# A minibinder on the strand edges of Cas5

The binder covered two exposed strand edges on the type I-B CRISPR-associated protein Cas5, along with a neighbouring hydrophobic patch bordered by charged side chains. Each of its two strands paired with one edge, its first helix lay over the patch, and its second helix approached a target tryptophan.

Target sequence: MKYLAFDIYGDYAHFKKFYTTSSPLTFSFPPPPTIGGMIAAICGIDKKNYLDILSFDKCQYAIRILSPIQKVRMGLNHINTKGNAWQLISKKNHEPRTQIRTEFLKSPRYRIYFSHDENEIYQKVRSHICNHWTYYTFSLGLSELIGDYSWVGEFEGKVISFEDHFSIDSVIPIAQINLSEMKIEEGKRYFRERIPVYMDNNRIVKSYEEVLFESNGNNLTFKKGKCNELENGEKIVTFSTLFSSRETS

Starting binder, 64 residues: GDPEFPYQLVVENRDGDMYEVRLADPKIVQEVFQFAIKAPNVHEPPAFDALIVEVEALIIRLSQ

Predicted structure:
Amino acid sequence: MKYLAFDIYGDYAHFKKFYTTSSPLTFSFPPPPTIGGMIAAICGIDKKNYLDILSFDKCQYAIRILSPIQKVRMGLNHINTKGNAWQLISKKNHEPRTQIRTEFLKSPRYRIYFSHDENEIYQKVRSHICNHWTYYTFSLGLSELIGDYSWVGEFEGKVISFEDHFSIDSVIPIAQINLSEMKIEEGKRYFRERIPVYMDNNRIVKSYEEVLFESNGNNLTFKKGKCNELENGEKIVTFSTLFSSRETS
Amino acid sequence: GDPEFPYQLVVENRDGDMYEVRLADPKIVQEVFQFAIKAPNVHEPPAFDALIVEVEALIIRLSQ
């Protein structure tokens, strides 16, 4: 399967969480519907139709974190119950009603991998990104958060089985990997988050995925498993509505 | 990273509450982190709060 890849970046981003919260919170990276909106803005795809044309069932997305995730957060509570052996930290997101602080990502940088079943749409996206032809102003979640993007390349990908230790460079949908094979490594900060992956034209989220990633942009190591290996050597796991997790339960 | 606690895992619920587990002992880290990553429905606040209690109990048991 052929993937195009491009980097997105800026000074600040806000990938708004779609559900009701007490404060405006951001996802750690752009979820697939948000990536679809960014591609639509670059290519001039109509706001009313892009969620169907670039829907999760017609294309493949993957995201690689290229810079450390830095959020502005609420205060910190420490629970240290056993000397130097371990530490538990609980952070509650609570804002006073008279002060609403928007959560932002500082110095965000991601690599976006994209494929589409329809060659005409794929070639349109490739042409705009490769030539930097931007139809609408490119922003990172909010219109005032001006960003930019840079073409990386186009790569053939194959699903490869690895029988001896390998690393995945992208954010990982947990349902698509065997967590028992994961090697927990020192110096890494693992993050578990739930993200929307499919949104209909009425902007109603139809599907969520649990994801795992390393918040400093490092890869994750597994003893064995499967992923997409791209011809540039990068290893990714895509978000797909066609994938069933019933085999793992 | 942190040289005192080189193993770190964060779980976030739907309200943006974060639970961070920081461990120094490599002998327990695989089991503790696998438990916390596999725990169901932790995006919901009741399961998130239960996870905190369960992970602490697990660490104590494995550290004996």

All structures and binding outcomes here were computed with a model, and none was measured. Each variant was made from the parent sequence, meaning the best binder up to that point, and was compared with it.

## The rim of the interface

Ile60Lys, in the second helix, ranked better and became part of the parent sequence. The isoleucine had only grazed the target's Trp86, and the lysine found no steady partner, so the contacts did not explain the gain. A charged side chain may simply have suited this helix surface.

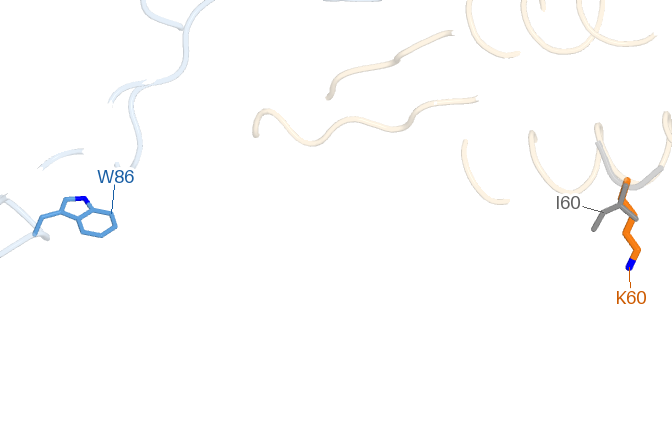
Ile60Lys beside the target's Trp86, with the old side chain in gray, the new one in orange and the target residue in blue. Throughout, dashed lines are the polar contacts of just the one model drawn; the text follows the consensus of the predictions, so the two can differ.

Predicted affinity fell with Tyr7Gln, at the start of the first strand. The tyrosine had rested against the target's Glu185 and Glu186. Glutamine reached both, plus Ile184, but the pose shifted, and the binder's Gln8 gained hydrogen bonds to the target's Arg189 and the Lys188 backbone. Those additions apparently could not replace a broad aromatic face against the target loop, and Tyr7 stayed.

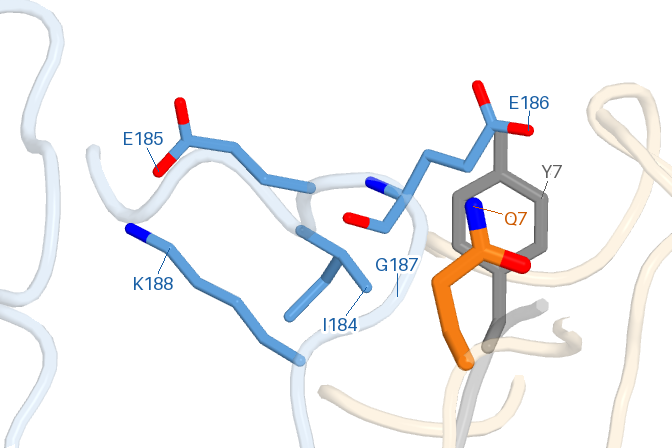
Tyr7Gln with the target's Ile184, Glu185, Glu186, Gly187 and Lys188.

His43Asp, in the loop between the helices, was predicted to diminish binding and was dropped. Histidine had touched the target's Tyr19 and Arg194 and hydrogen-bonded to the arginine. Aspartate offered only a salt bridge to Arg194, probably a poor trade for the ring's packing, since water competes strongly for exposed charges.

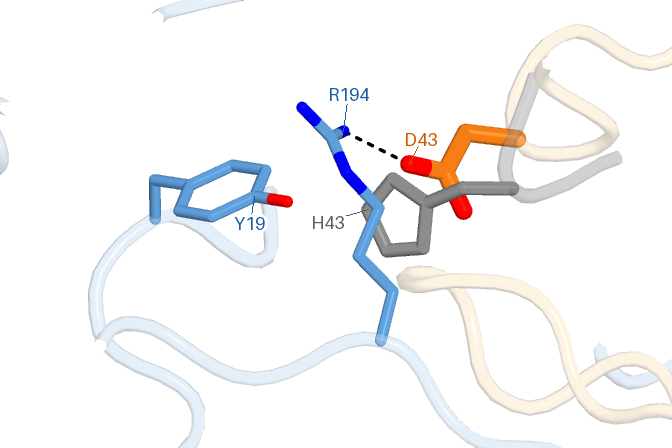
His43Asp near the target's Tyr19 and Arg194, with the old binder laid onto the new pose.

Asn41Asp, in the same loop, ranked about the same and was not kept. Asparagine had just brushed the target's Arg192, and aspartate made no lasting contact. Although the pose moved, little seemed to depend on this side chain.

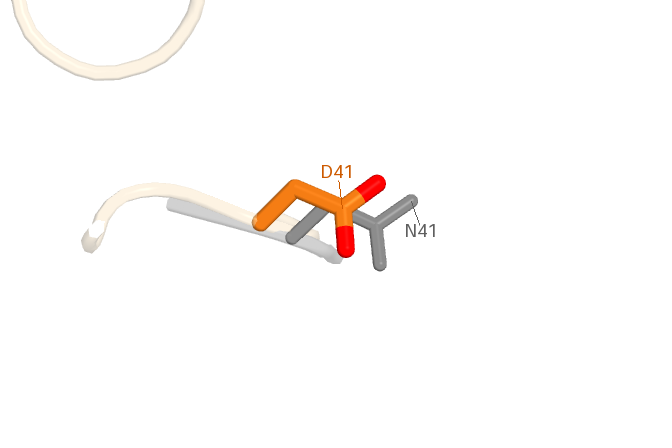
Asn41Asp, with no target residue close enough to draw.

## The first strand and the end of the first helix

Val11Asp made the binder far less likely to bind, by the model. Valine had packed against the target's Arg192 from the first strand, and the variant could not be placed with confidence. An acid near an arginine can look attractive, but aspartate is a poor strand former and costly to bury, either of which could account for the result. Valine was retained.

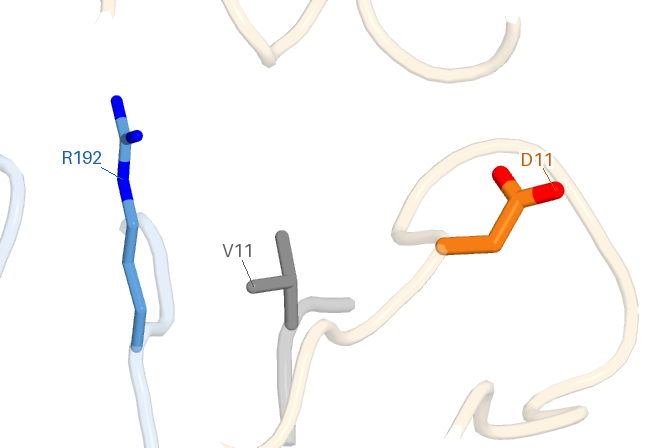
Val11Asp beside the target's Arg192, with the variant laid onto the earlier pose.

Gln8Phe left predicted affinity essentially unchanged, so glutamine stayed. Both residues leaned on the target's Arg189 and made a backbone hydrogen bond with its Tyr190. Strand pairing runs through the main chain, which likely explained the tolerance for such different side chains.

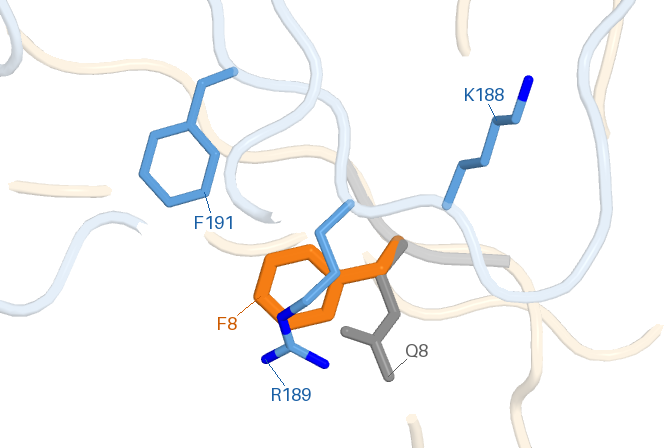
Gln8Phe with the target's Lys188, Arg189 and Phe191.

Ala36Glu, late in the first helix, ranked far worse and was discarded. The alanine backbone had hydrogen-bonded to the target's Arg192, whereas the variant gave no reliable complex. A long, charged side chain may not have fitted here, perhaps disturbing the binder's own packing.

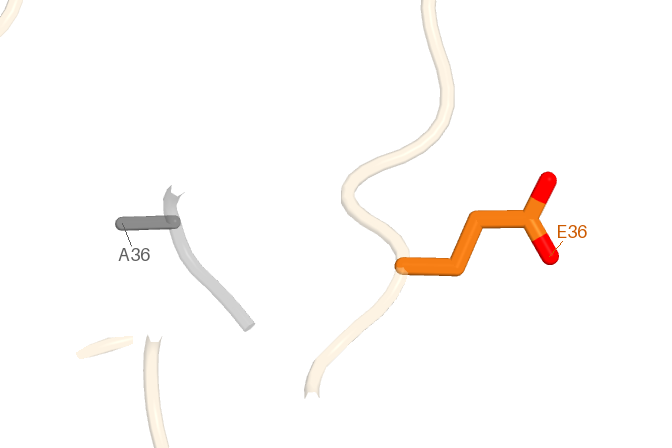
Ala36Glu laid onto the earlier pose, with no target residue near enough to show.

The model judged Ala39Glu, just past that helix, less likely to bind, and alanine remained. The backbone hydrogen bond from this position to the target's Arg192 survived. Elsewhere, however, the binder's Glu12 lost its backbone pairing with Arg192, and its His43 lost the hydrogen bond to the target's Arg194. The larger side chain seemed to unsettle the surrounding interface.

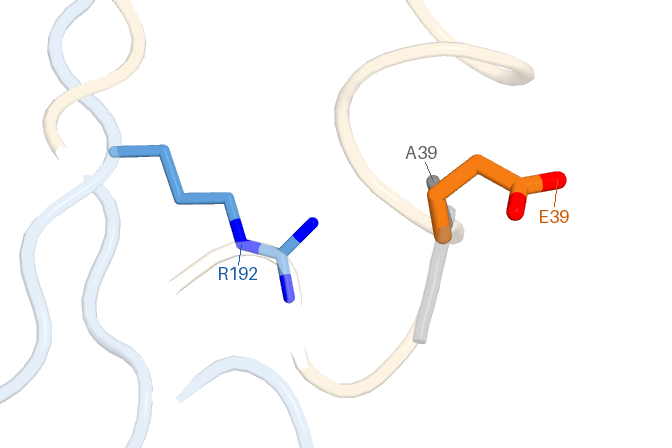
Ala39Glu and the target's Arg192, with the old binder laid onto the new pose.

Ile37Leu, in the first helix, was predicted to boost binding and was carried forward. In the parent sequence, isoleucine had contacted the target's Leu179 and Leu212, with a backbone hydrogen bond to Arg192. Leucine preserved all of this and also packed against the target's Met182 and Arg192. The two isomers differ only in where they branch, so the gain probably came from a closer fit to the hydrophobic patch, perhaps helped by leucine's preference for helices.

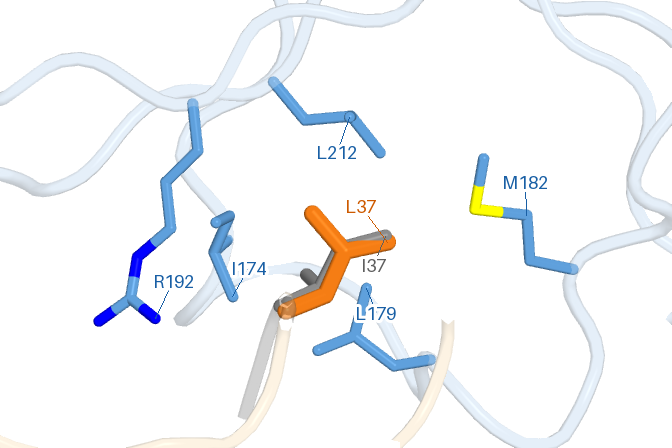
Ile37Leu among the target's Ile174, Leu179, Met182, Arg192 and Leu212.

Glu12Asp, at the end of the first strand, made no real difference to the ranking and was not adopted. The shorter acid kept the salt bridge to the target's Lys17 and still sat near the like-charged Glu193, but it lost the backbone pairing with Arg192. Meanwhile the binder's Gln34 gained packing and a hydrogen bond at the target's Ser180, which may have compensated.

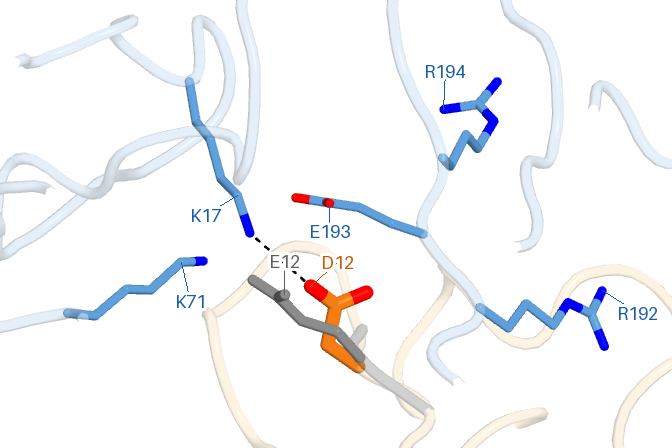
Glu12Asp with the target's Lys17, Lys71, Arg192, Glu193 and Arg194.

## The hydrophobic patch and the surrounding strands and loops

Predicted affinity fell sharply when Asp15Lys, Phe33Trp, Leu37Ile and Ala39Leu were combined, and none was kept. In the turn between the strands, where aspartate had made only glancing contact, Lys15 formed a backbone hydrogen bond to the target's Asn93. Trp33 covered the target's Ile184 and Tyr190 as phenylalanine had, and Leu39 kept the backbone bond to its Arg192. Ile37 reached the target's Ile174 but gave up packing on Met182 and Arg192, while the binder's Lys38 lost its hydrogen bond to the target's Ser180. The earlier comparison at position 37 suggested that isoleucine contributed, but the rest of the loss could not be assigned.

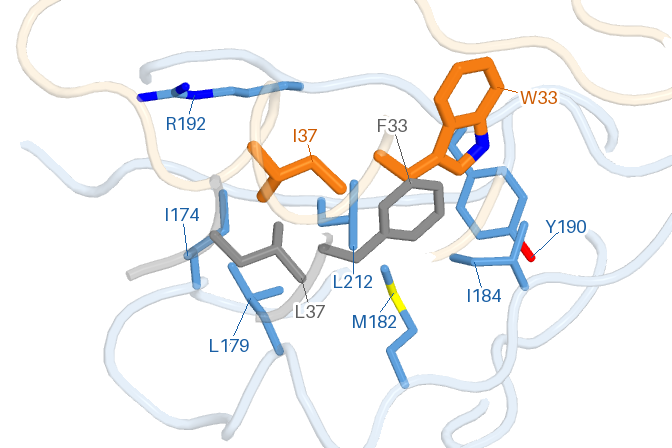
Leu37Ile and Phe33Trp among the target's Ile174, Leu179, Met182, Ile184, Tyr190, Arg192 and Leu212.

His43Glu ranked worse, leaving the parent sequence unchanged. Like histidine, glutamate lay against the target's Arg194, but it also brought a negative charge close to the target's Glu210. Both acids had now fared poorly here, which suggested that this site preferred a largely neutral ring despite the nearby arginine.

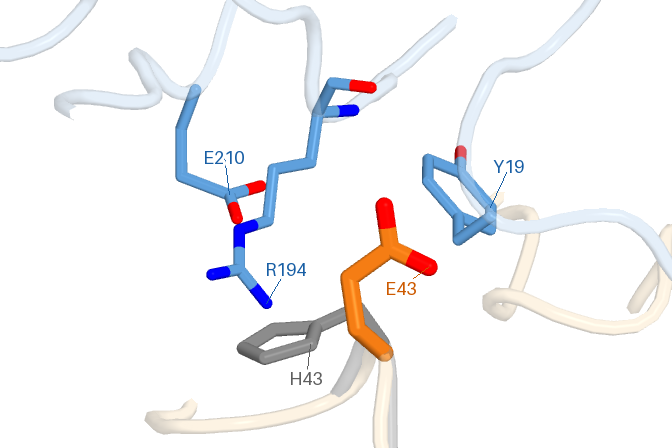
His43Glu near the target's Tyr19, Arg194 and Glu210, with the old binder laid onto the new pose.

A variant carrying Tyr7Phe, Leu9Lys, Met18Leu and Glu20Ser was far less likely to bind, according to the model, and was set aside. On the first strand, Tyr7 had covered the target's Glu185 and Glu186, and Leu9 its Tyr190. On the second, Met18 had touched the target's Phe191, and Glu20 had formed a salt bridge with its Arg189. No trustworthy pose emerged afterwards. A charge at a hydrophobic position and the removal of a salt bridge were both plausible causes, but neither was tested alone.

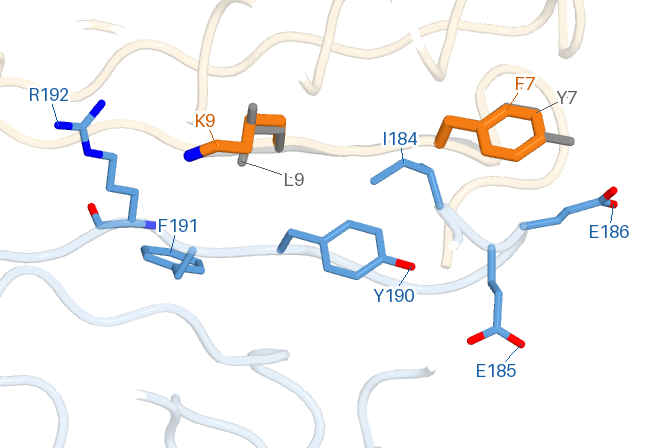
Tyr7Phe and Leu9Lys laid onto the earlier pose, beside the target's Ile184 to Glu186 and Tyr190 to Arg192.

Together, Leu9Lys, Asp15Glu, Phe33Asn and Leu37Phe were predicted to diminish binding greatly, and they went no further. The binder's Asp15 had been peripheral, but its Leu9, Phe33 and Leu37 had jointly covered the target's Leu179, Met182, Ile184, Tyr190 and Leu212. The model could not settle on a placement for the variant. Making this cluster more polar while enlarging residue 37 probably spoiled the fit. Leu9Lys was shared with the previous variant, which made it a suspect without isolating it.

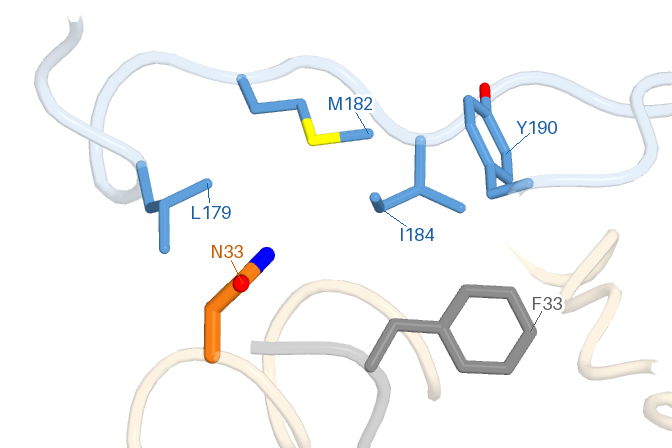
Phe33Asn laid onto the earlier pose, facing the target's Leu179, Met182, Ile184 and Tyr190.

The combination of Pro6Asp, Asp15Tyr, Val29Trp and Leu37Met ranked far worse and was rejected. Asp6 kept proline's backbone bond with the target's Gly187 but lost its packing on Glu186, and Tyr15 only skimmed the target's Leu25. In the first helix, Trp29 extended beyond valine's partner, the target's Ile184, to Tyr190, while Met37 no longer reached the target's Leu179 or Met182. The binder's Phe33 moved from Ile184 onto those two residues, and its Leu9 lost contact with Tyr190. This looked like crowding by the tryptophan, although the edits could not be separated.

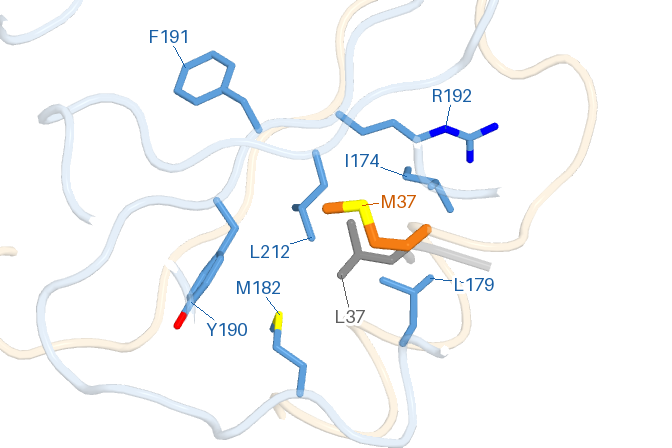
Leu37Met with the target's Ile174, Leu179, Met182, Tyr190, Phe191, Arg192 and Leu212.

With Tyr19Leu, Val29Ala, Gln34Leu and Lys38Gln, predicted affinity rose, and all four edits were kept. On the second strand, the binder's Tyr19 had lacked a steady partner, whereas leucine packed against the target's Leu88. In the first helix, Ala29 retained only a trace of valine's contact with the target's Ile184. Leu34 and Gln38 both stayed on the target's Leu179, giving up hydrogen bonds to its backbone and to Ser180, respectively. The binder's Phe5 also settled against the target's Ala85, Trp86 and Gln87. Better nonpolar packing may have outweighed the lost hydrogen bonds, but the credit belonged to the set.

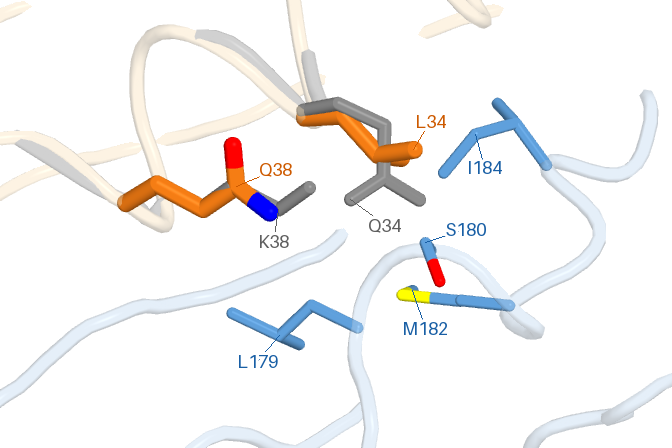
Gln34Leu and Lys38Gln near the target's Leu179, Ser180, Met182 and Ile184, with the old binder laid onto the new pose.

## The whole interface

That variant was the best overall and ranked far better than the start, with a confidently predicted interface. It carried Tyr19Leu, Val29Ala, Gln34Leu, Ile37Leu, Lys38Gln and Ile60Lys.

Final binder: GDPEFPYQLVVENRDGDMLEVRLADPKIAQEVFLFALQAPNVHEPPAFDALIVEVEALIKRLSQ

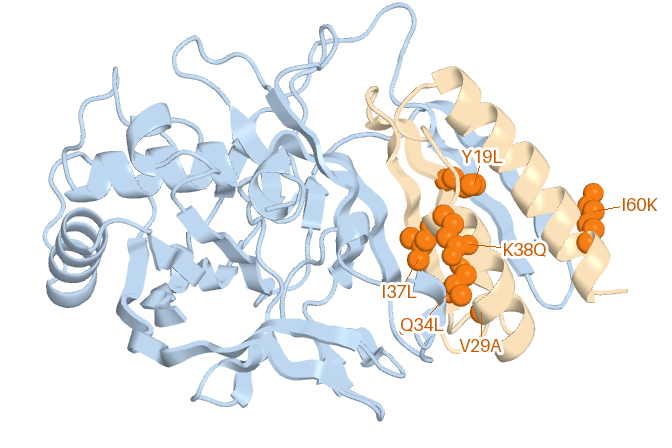
The final complex, with the target in pale blue, the binder in pale orange and side chains that differ from the start as orange spheres.

The predictions favored backbone pairing along both target edges, through binder positions 8, 10 and 12 on one side and 18, 20, 22 and 24 on the other. Beside that pairing they favored a ring at position 7 and a well-fitted hydrophobic group of Leu9, Val11, Phe33 and Leu37. The target's Arg192 was held by the binder's backbone at 36, 37 and 39, with alanine preferred over glutamate at 36 and 39. Leucines at 19 and 34 were favored as part of a set, and lysine at 60 on its own.

Acids suited binder position 12, facing the target's Lys17, and one remained at 20, facing its Arg189. The predictions argued against adding acids at 11, 36, 39 or 43 merely because a target arginine was near. Less certainly, since those edits came in groups, they also argued against polar or bulkier replacements over the hydrophobic patch.